Q: The target is a DUF4274 domain-containing protein from Cellvibrio: MAKFRVSFWRKWFIKRHFFQWSLYKPEGFMPNKKLFLKLKHPAELHYLSEIYNWDDGSTVLEWVLESNLCSKATANLLFWRAAPDWYLKFDPNDLESCPVINRDGFRVIQKVLKKYKDNNFSEFQIEFDPAKEIEEITSKDRKWEVPNEMYEKLSGLKVV

The starting binder is a nanobody, numbered sequentially along its chain: EVQLVESGGGLVQAGGSLGLSCSASGLIFRRYDMGWYRQAPGKQREFVARIFRGGLTDYADTVKGRFTISRDNAKNTVYLQMNSLKPEDTAVYYCSSHRYPMYEYWGQGTLVTVSS

Folding the sequences together gives this model.
């Protein structure tokens, strides 16, 4: 399997600035977009997305999804990590029906779906197999359906 | 049904070492962050260590440098290696699993007693 390696120093930079800061930060600490914009390669956004602590809210992930460096694999990873089965019971046009602490996941889902509709992805192809991230869709009270394109296996380089 | 089963607790002298294990079933283990918490008699449950699904780790200041959390996704198991144990480490140790936005799952706990 062909691979793309994120260097030790780039992983260190990502971990230092975007991982676990919710546990050790002063109250009111916000993620630093200037430091986010120093991520210059799609594989770096993918690595950040793989390690991200979802308890830190959606702001950094929204920056990933807004970036022209975001690959389709990264967006698809974030879609499935948002646990869409859990959100199928909420109306996508009524965010307030979703508990406040969980709304960040729905915002990520909405941004992924918009990015797929706009087809505004980096041309750098990262491999991704959704089957490895999907839990079975079991929700019976559904307000929406997962689009078929979210199930498609994506070819590309394995980010390591 | 999700089950977390802790093992490896026991009595150990101060300065000694003990390894805890937690076996998980009923969930896709690689997708969950795993953690250890502890509760001493008469105290609130406190965070000890966490290992995220991506492999990154986080520790309470009181155990940093003495305890090591690790995971084996092939065995659906998280470990806590406890070294340089102190009487203050005496507690029931609980395994937890977490995946946003879902709620946490907890084990039944395993008792660690550190004698002076």
């Amino acid at each position: 399997m062909a691979k793309f390696r994120v260097s030790f120093w780039r992983k260190w930079f990502i971990k230092r600035h975007f991982f676990q800061w919710s546990l050790y930060k002063p109250e009111g600490f916000m993620p630093n977009k200037k430091l986010f914009l120093k991520l210059k390669h799609p594989a770096e956004l993918h690595y950040l997305s793989e390690i991200y602590n979802w308890d830190d809210g959606s702001t950094v992930l929204e920056w990933v999804l807004e970036s022209n460096l975001c690959s389709k694999a990264t967006a698809n990873l974030l879609f499935w990590r948002a646990a869409p089965d859990w959100y199928l019971k909420f109306d996508p046009n009524d965010l307030e029906s979703c508990p406040v602490i969980n709304r960040d996941g729905f915002r990520v889902i909405q941004k992924v779906l918009k990015k797929y509709k706009d087809n505004n992805f980096s041309e750098f192809q990262i491999e991704f197999d959704p089957a490895k991230e999907i839990e079975e869709i079991t929700s019976k009270d559904r307000k929406w359906e997962v689009p078929n394109e979210m199930y498609e296996k994506l070819s590309g380089l394995k980010v390591v | 049904e999700v089950q977390l089963v802790e093992s490896g607790g026991g009595l150990v002298q101060a300065g000694g070492s003990l390894g805890l294990s937690c076996s998980a079933s009923g969930l896709i283990f690689r997708r969950y962050d795993m953690g250890w918490y502890r509760q001493a008699p008469g105290k609130q449950r406190e965070f000890v260590a966490r290992i995220f699904r991506g492999g990154l780790t986080d520790y309470a200041d009181t155990v940093k440098g003495r305890f090591t959390i690790s995971r084996d996704n092939a065995k659906n198991t998280v470990y806590l290696q406890m070294n340089s144990l102190k009487p203050e480490d005496t507690a029931v140790y609980y395994c937890s699993s977490h995946r946003y936005p879902m709620y946490e799952y907890w084990g039944q706990g395993t008792l660690v007693t550190v004698s002076s």

What is the site like?

A: It spans helices and loops, with aromatic target residues such as F19, W21, W54, W86 and Y87 and charged ones such as D55, R81, E133 and E135. The nanobody meets it with all three CDR loops. All structures here are computed, so every effect on binding is a prediction.

Q: How does a candidate with D58R, R99L and Y100W look for binding?

A: Poor; predicted binding deteriorates. In the starting binder, D58 touches target L23, R99 forms a salt bridge with target E135, and Y100 rests against target W54, N102 and G105. The candidate has no reliable pose, and no single substitution can be blamed. The start remains the working design.

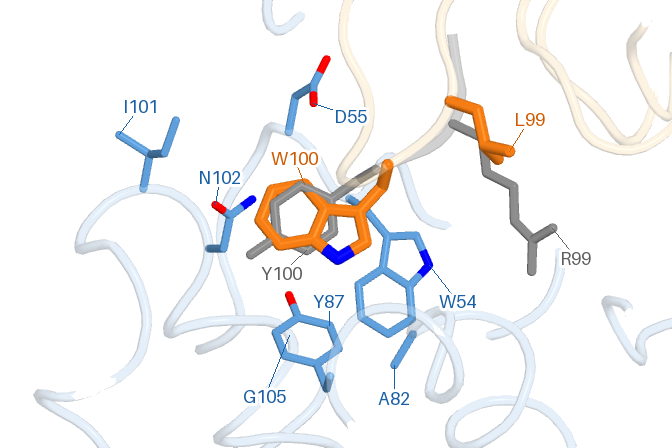
Y100W and R99L, with old side chains gray, new ones orange, and target residues including W54, Y87 and N102 blue. These views use one predicted model apiece and draw its polar contacts as dashes; the description keeps to bonds found in a majority of the models.

Q: R31L with D58Y: keep or toss, binding-wise?

A: Keep both; predicted binding improves greatly. In CDR1, R31 hydrogen-bonds to the backbone of target K132 and touches E133, whereas leucine lies against target E133 and E135. In CDR2, Y58 trades target L23 for W21 and Y24, and binder F47 and R50 also gain contact with that patch. Aromatic packing plausibly helps, though the two substitutions share the credit.

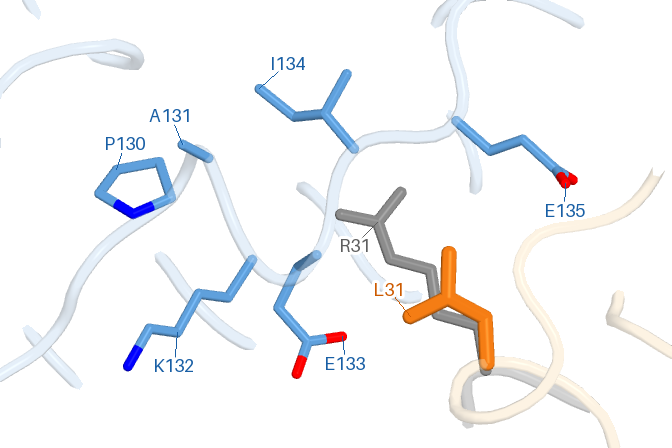
R31L beside target K132, E133 and E135.

Q: Does F52W improve binding, or is it a liability?

A: It's a predicted liability. In CDR2, either ring contacts target F19, W21 and N53. Some polar contacts appear elsewhere, but binder L31, L56 and Y100 each lose a packing partner. The larger ring may unsettle the fit, so F52 stays.

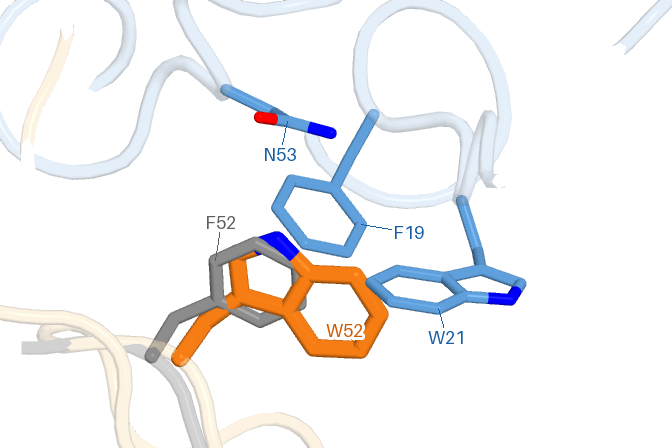
F52W among target F19, W21 and N53.

Q: Is L27I with R99L expected to be affinity-enhancing or affinity-reducing?

A: Expected to be strongly reducing. Binder L27 in CDR1 only grazes target E135, while R99 in CDR3 pairs with its charge, which leucine cannot do. No credible pose emerges. Both R99L candidates share that fate, casting suspicion on the lost salt bridge without isolating it.

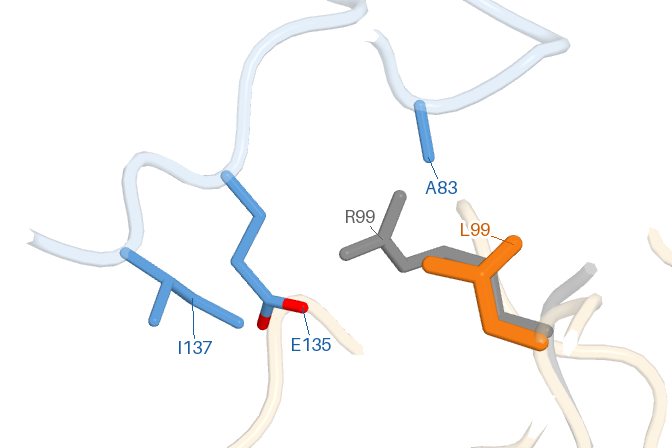
R99L overlaid on the working design's pose, near target A83, E135 and I137.

Q: Determine whether binding rises after I28K, F52Y and R53Y.

A: No, it is predicted to fall. Binder K28 keeps isoleucine's contacts with target E135 and adds hydrogen bonds to the target backbone at A131 and I134. However, binder Y52 leaves target F19 and W21 for L23, and binder Y53 hydrogen-bonds to target R81 but lacks arginine's salt bridge to E133. Binder F47 also loses target W21 and Y24. The losses seem to outweigh the gains.

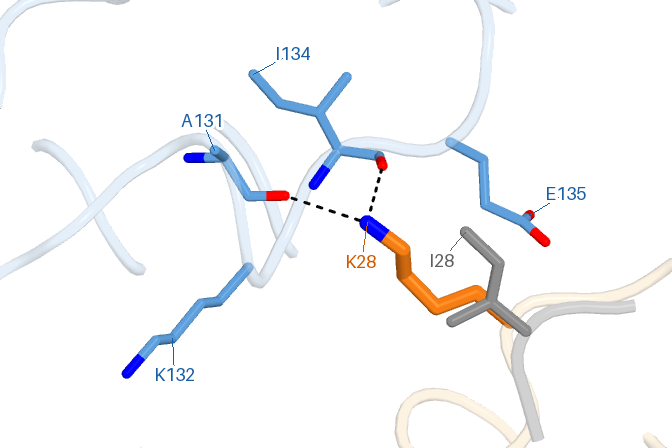
I28K beside target A131, I134 and E135.

Q: How do L31R and L56P look for binding?

A: Very poor; predicted binding drops sharply, with no dependable pose. Binder L31 lies against target E133 and E135, and L56 in CDR2 against target K15, F19 and I51. Proline might remove that packing and constrain the loop, but its effect is entangled with the return to arginine.

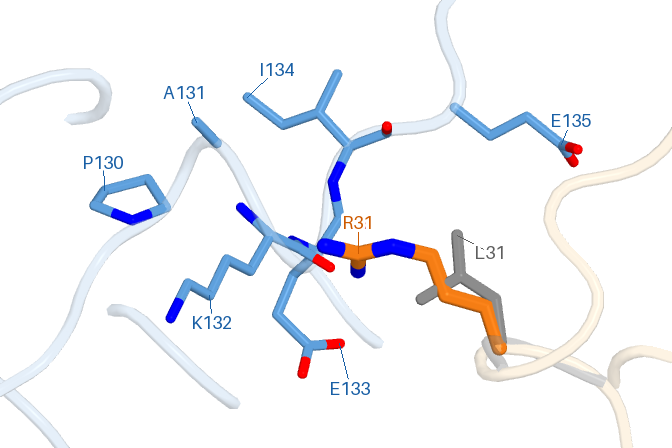
L31R overlaid on the working design's pose, near target K132, E133 and E135.

Q: L27H, P101F and M102T: keep or toss?

A: Toss; modeled binding worsens. Binder position 27 still just brushes target E135. In CDR3, P101 sits against target W86 and Y87, but phenylalanine moves to target W54. Binder T102 touches target A83 and Y87 as well as methionine's partner, W86. Binder Y100 loses target A82 and G105, suggesting that the loop settles less snugly.

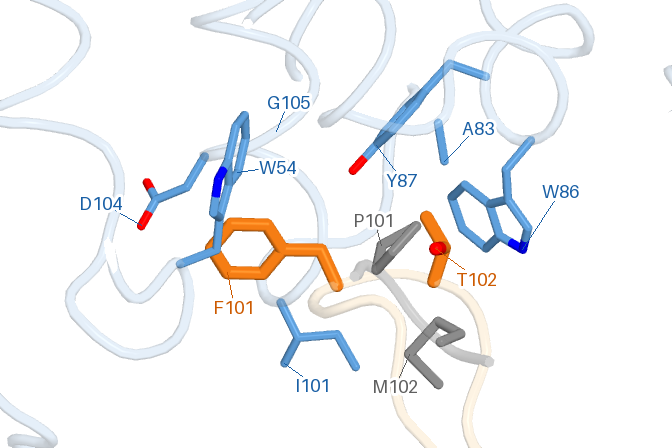
P101F and M102T near target W54, W86 and Y87.

Q: Does F52L help binding, or is it a liability?

A: It's a major liability in the prediction. Leucine keeps target N53 but loses F19 and W21, while binder R50 loses target W21 and binder Y58 loses target Y24. Phenylalanine seems to have the size and flat shape to hold this cluster together.

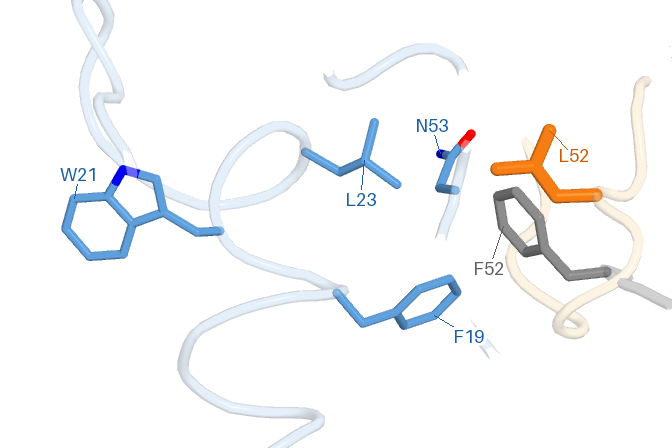
F52L near target F19, W21 and N53.

Q: Is Y103P expected to enhance or reduce affinity?

A: Expected to reduce it. Binder Y103 in CDR3 lies against target W86 and I137, whereas proline makes no lasting contact. Despite new polar contacts elsewhere, losing a ring over these hydrophobic residues probably costs more.

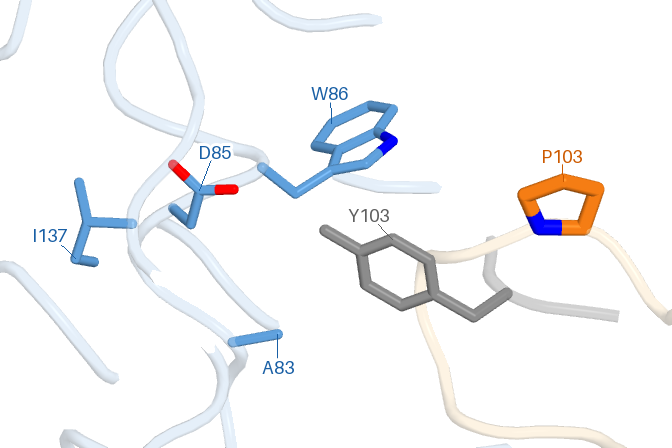
Y103P near target W86 and I137.

Q: Determine whether binding rises with F52L, L56F and P101F.

A: No, predicted binding falls steeply, and no trustworthy pose is found. The candidate disturbs two regions: binder F52 and L56 around target F19, and binder P101 against target W86 and Y87. F52L is already costly alone, so this says little about the other two.

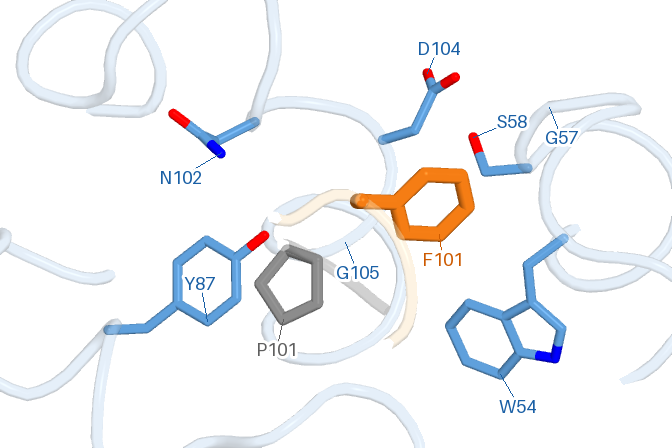
P101F near target W54, Y87 and N102.

Q: How do L31I, R50Y and Y100G look?

A: Very poor; predicted binding deteriorates greatly and the pose shifts. Binder I31 keeps leucine's partners. In CDR2, tyrosine loses R50's salt bridge to target D55 and its packing on W21. In CDR3, glycine gives up Y100's packing on target W54, A82 and G105 and its hydrogen bonds to Y87 and G105, making just a backbone bond to target R81. Two anchors appear to go at once.

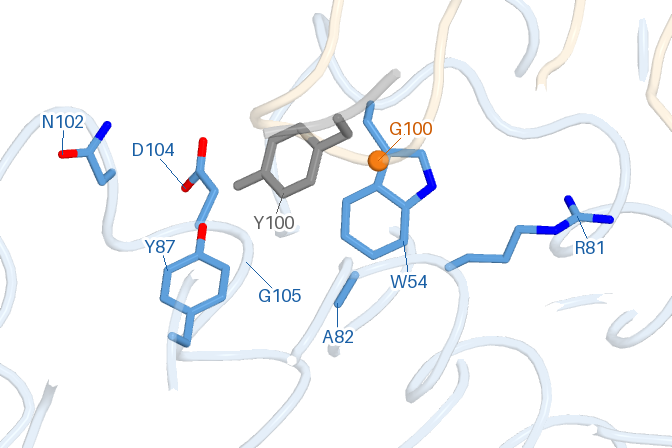
Y100G near target W54, R81 and Y87.

Q: Y32F with M102L: keep or toss?

A: Toss; computed binding worsens. Binder L102 contacts target W86 as methionine does. In CDR1, phenylalanine lacks the hydroxyl for Y32's hydrogen bond to target E135, and binder I28 loses its backbone bond to that glutamate too. The hydroxyl is the likelier cause, though it isn't tested alone.

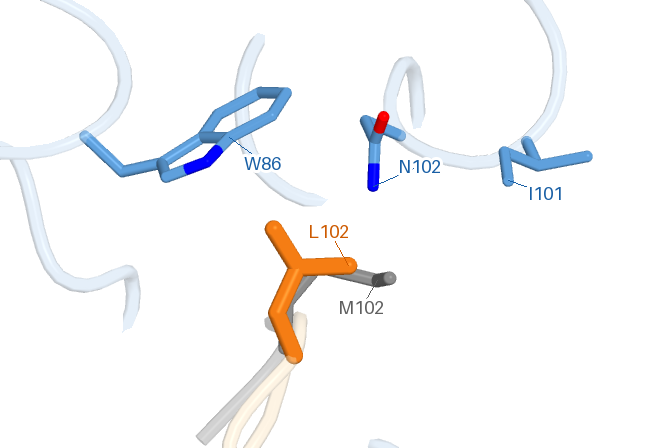
M102L near target W86, I101 and N102.

Q: Do Y100W, M102V and Y103F improve binding, or are they a liability?

A: They improve predicted binding, and all three join the working design. Binder W100 keeps tyrosine's packing and a hydrogen bond to target Y87, loses the bond to target G105, and adds contact with target N102, as does binder P101. Binder V102 still meets target W86, and F103 meets W86 and I137. The larger ring may fill its space better, but the gain belongs to the set. Y100W's earlier setback evidently depends on context.

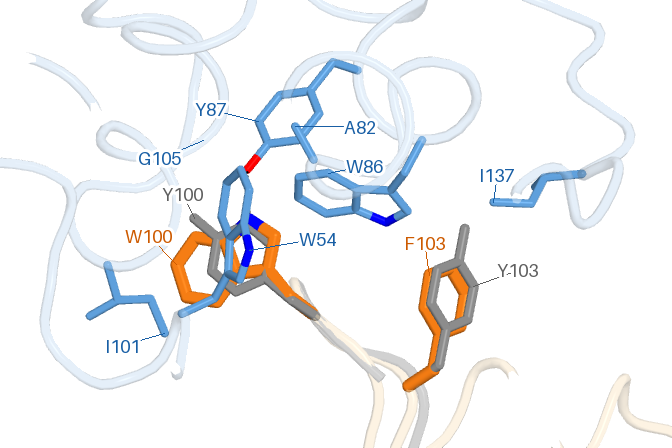
Y100W and Y103F among target W54, W86, Y87 and I137.

Q: Are R53F, R99K and F103Y expected to enhance or reduce affinity?

A: Expected to reduce it greatly. Binder F53 still touches target R81 and removes a like-charge pairing there, but forfeits the salt bridge to target E133. Binder K99 preserves the bridge to target E135. Binder Y103 loses target I137 and only skims W86. Tyrosine packs there in earlier designs, so its hydroxyl alone is an unlikely explanation.

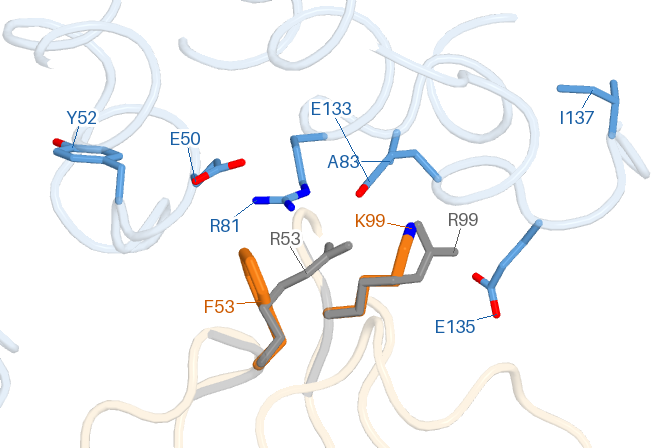
R53F and R99K near target R81, E133 and E135.

Q: Determine whether binding rises after G54S.

A: Yes, it is predicted to rise, and serine is carried forward. Glycine in CDR2 has no steady partner, while serine touches target I51. Binder R99 gains packing on target E135, although binder Y58 sheds some contacts around target F19 to W21. A small side chain may fill a gap or steady the loop.

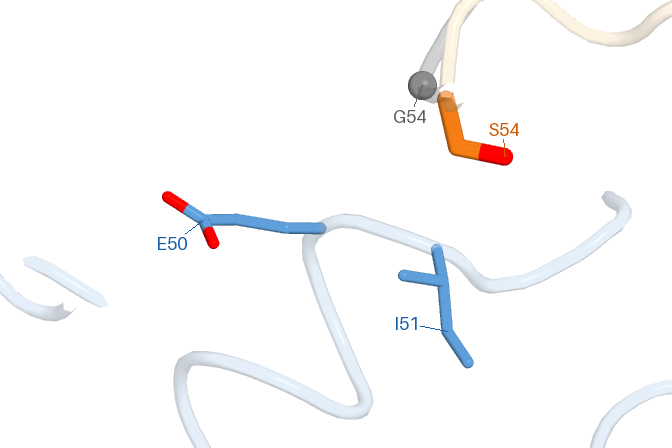
G54S beside target E50 and I51.

Q: How do I28F, P101A and F103L look for binding?

A: Very poor; predicted binding declines sharply, leaving no convincing pose. Binder I28 normally lies against target E135, while P101 and F103 both contact target W86. Shrinking both may uncover that tryptophan, but the three effects can't be separated.

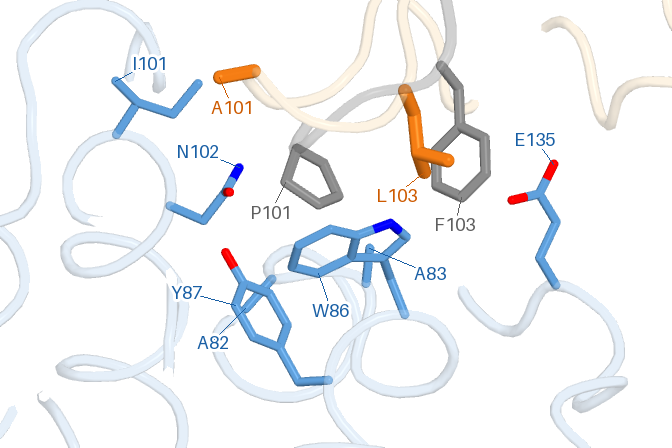
P101A and F103L near target W86 and Y87.

Q: R99T: keep or toss?

A: Toss; predicted binding is much worse. Short, neutral threonine loses arginine's salt bridge and packing with target E135, and binder I28 and Y32 lose their hydrogen bonds to it as well. This lone substitution suggests that R99 organizes the network around that glutamate.

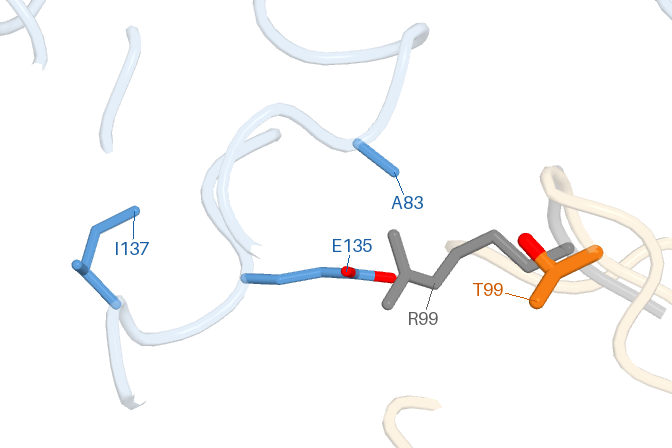
R99T near target A83, E135 and I137.

Q: Which design comes out best?

A: The one with R31L, G54S, D58Y, Y100W, M102V and Y103F. Its predicted binding is far better than the start's, and its interface is modeled with confidence: EVQLVESGGGLVQAGGSLGLSCSASGLIFRLYDMGWYRQAPGKQREFVARIFRSGLTYYADTVKGRFTISRDNAKNTVYLQMNSLKPEDTAVYYCSSHRWPVFEYWGQGTLVTVSS

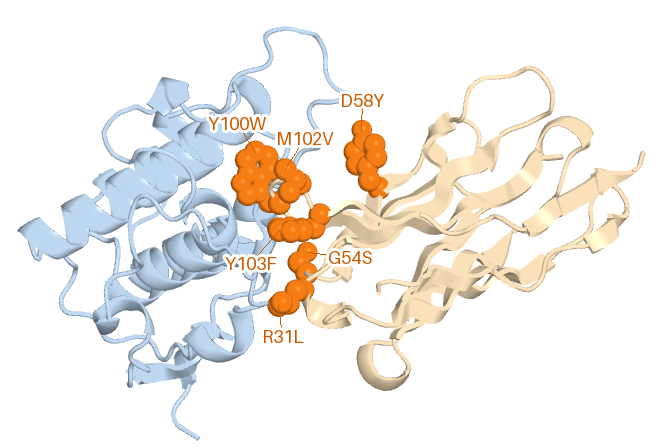
The final complex, target pale blue and binder pale orange, with side chains changed from the start as orange spheres.

Q: What does this target want from a binder?

A: The predictions favor hydrophobic packing framed by specific polar contacts. Target F19, W21 and Y24 take an aromatic cluster of binder F47, F52 and Y58, with binder L56 alongside and a small S54 against target I51. In CDR3, they favor a large aromatic at 100 against target W54, and a compact P101, a hydrophobic 102 and an aromatic 103 around target W86.

Target E135 is best served by binder R99, with Y32's hydroxyl, I28's backbone and L31 nearby. Binder R50 and R53 supply salt bridges to target D55 and E133.

The clearest things to avoid, from single substitutions, are leucine or tryptophan at binder 52, threonine at 99 and proline at 103. Combined substitutions also argue, less directly, against removing the charge at 50 or 53, the hydroxyl at 32 or the ring at 100, and against replacing P101.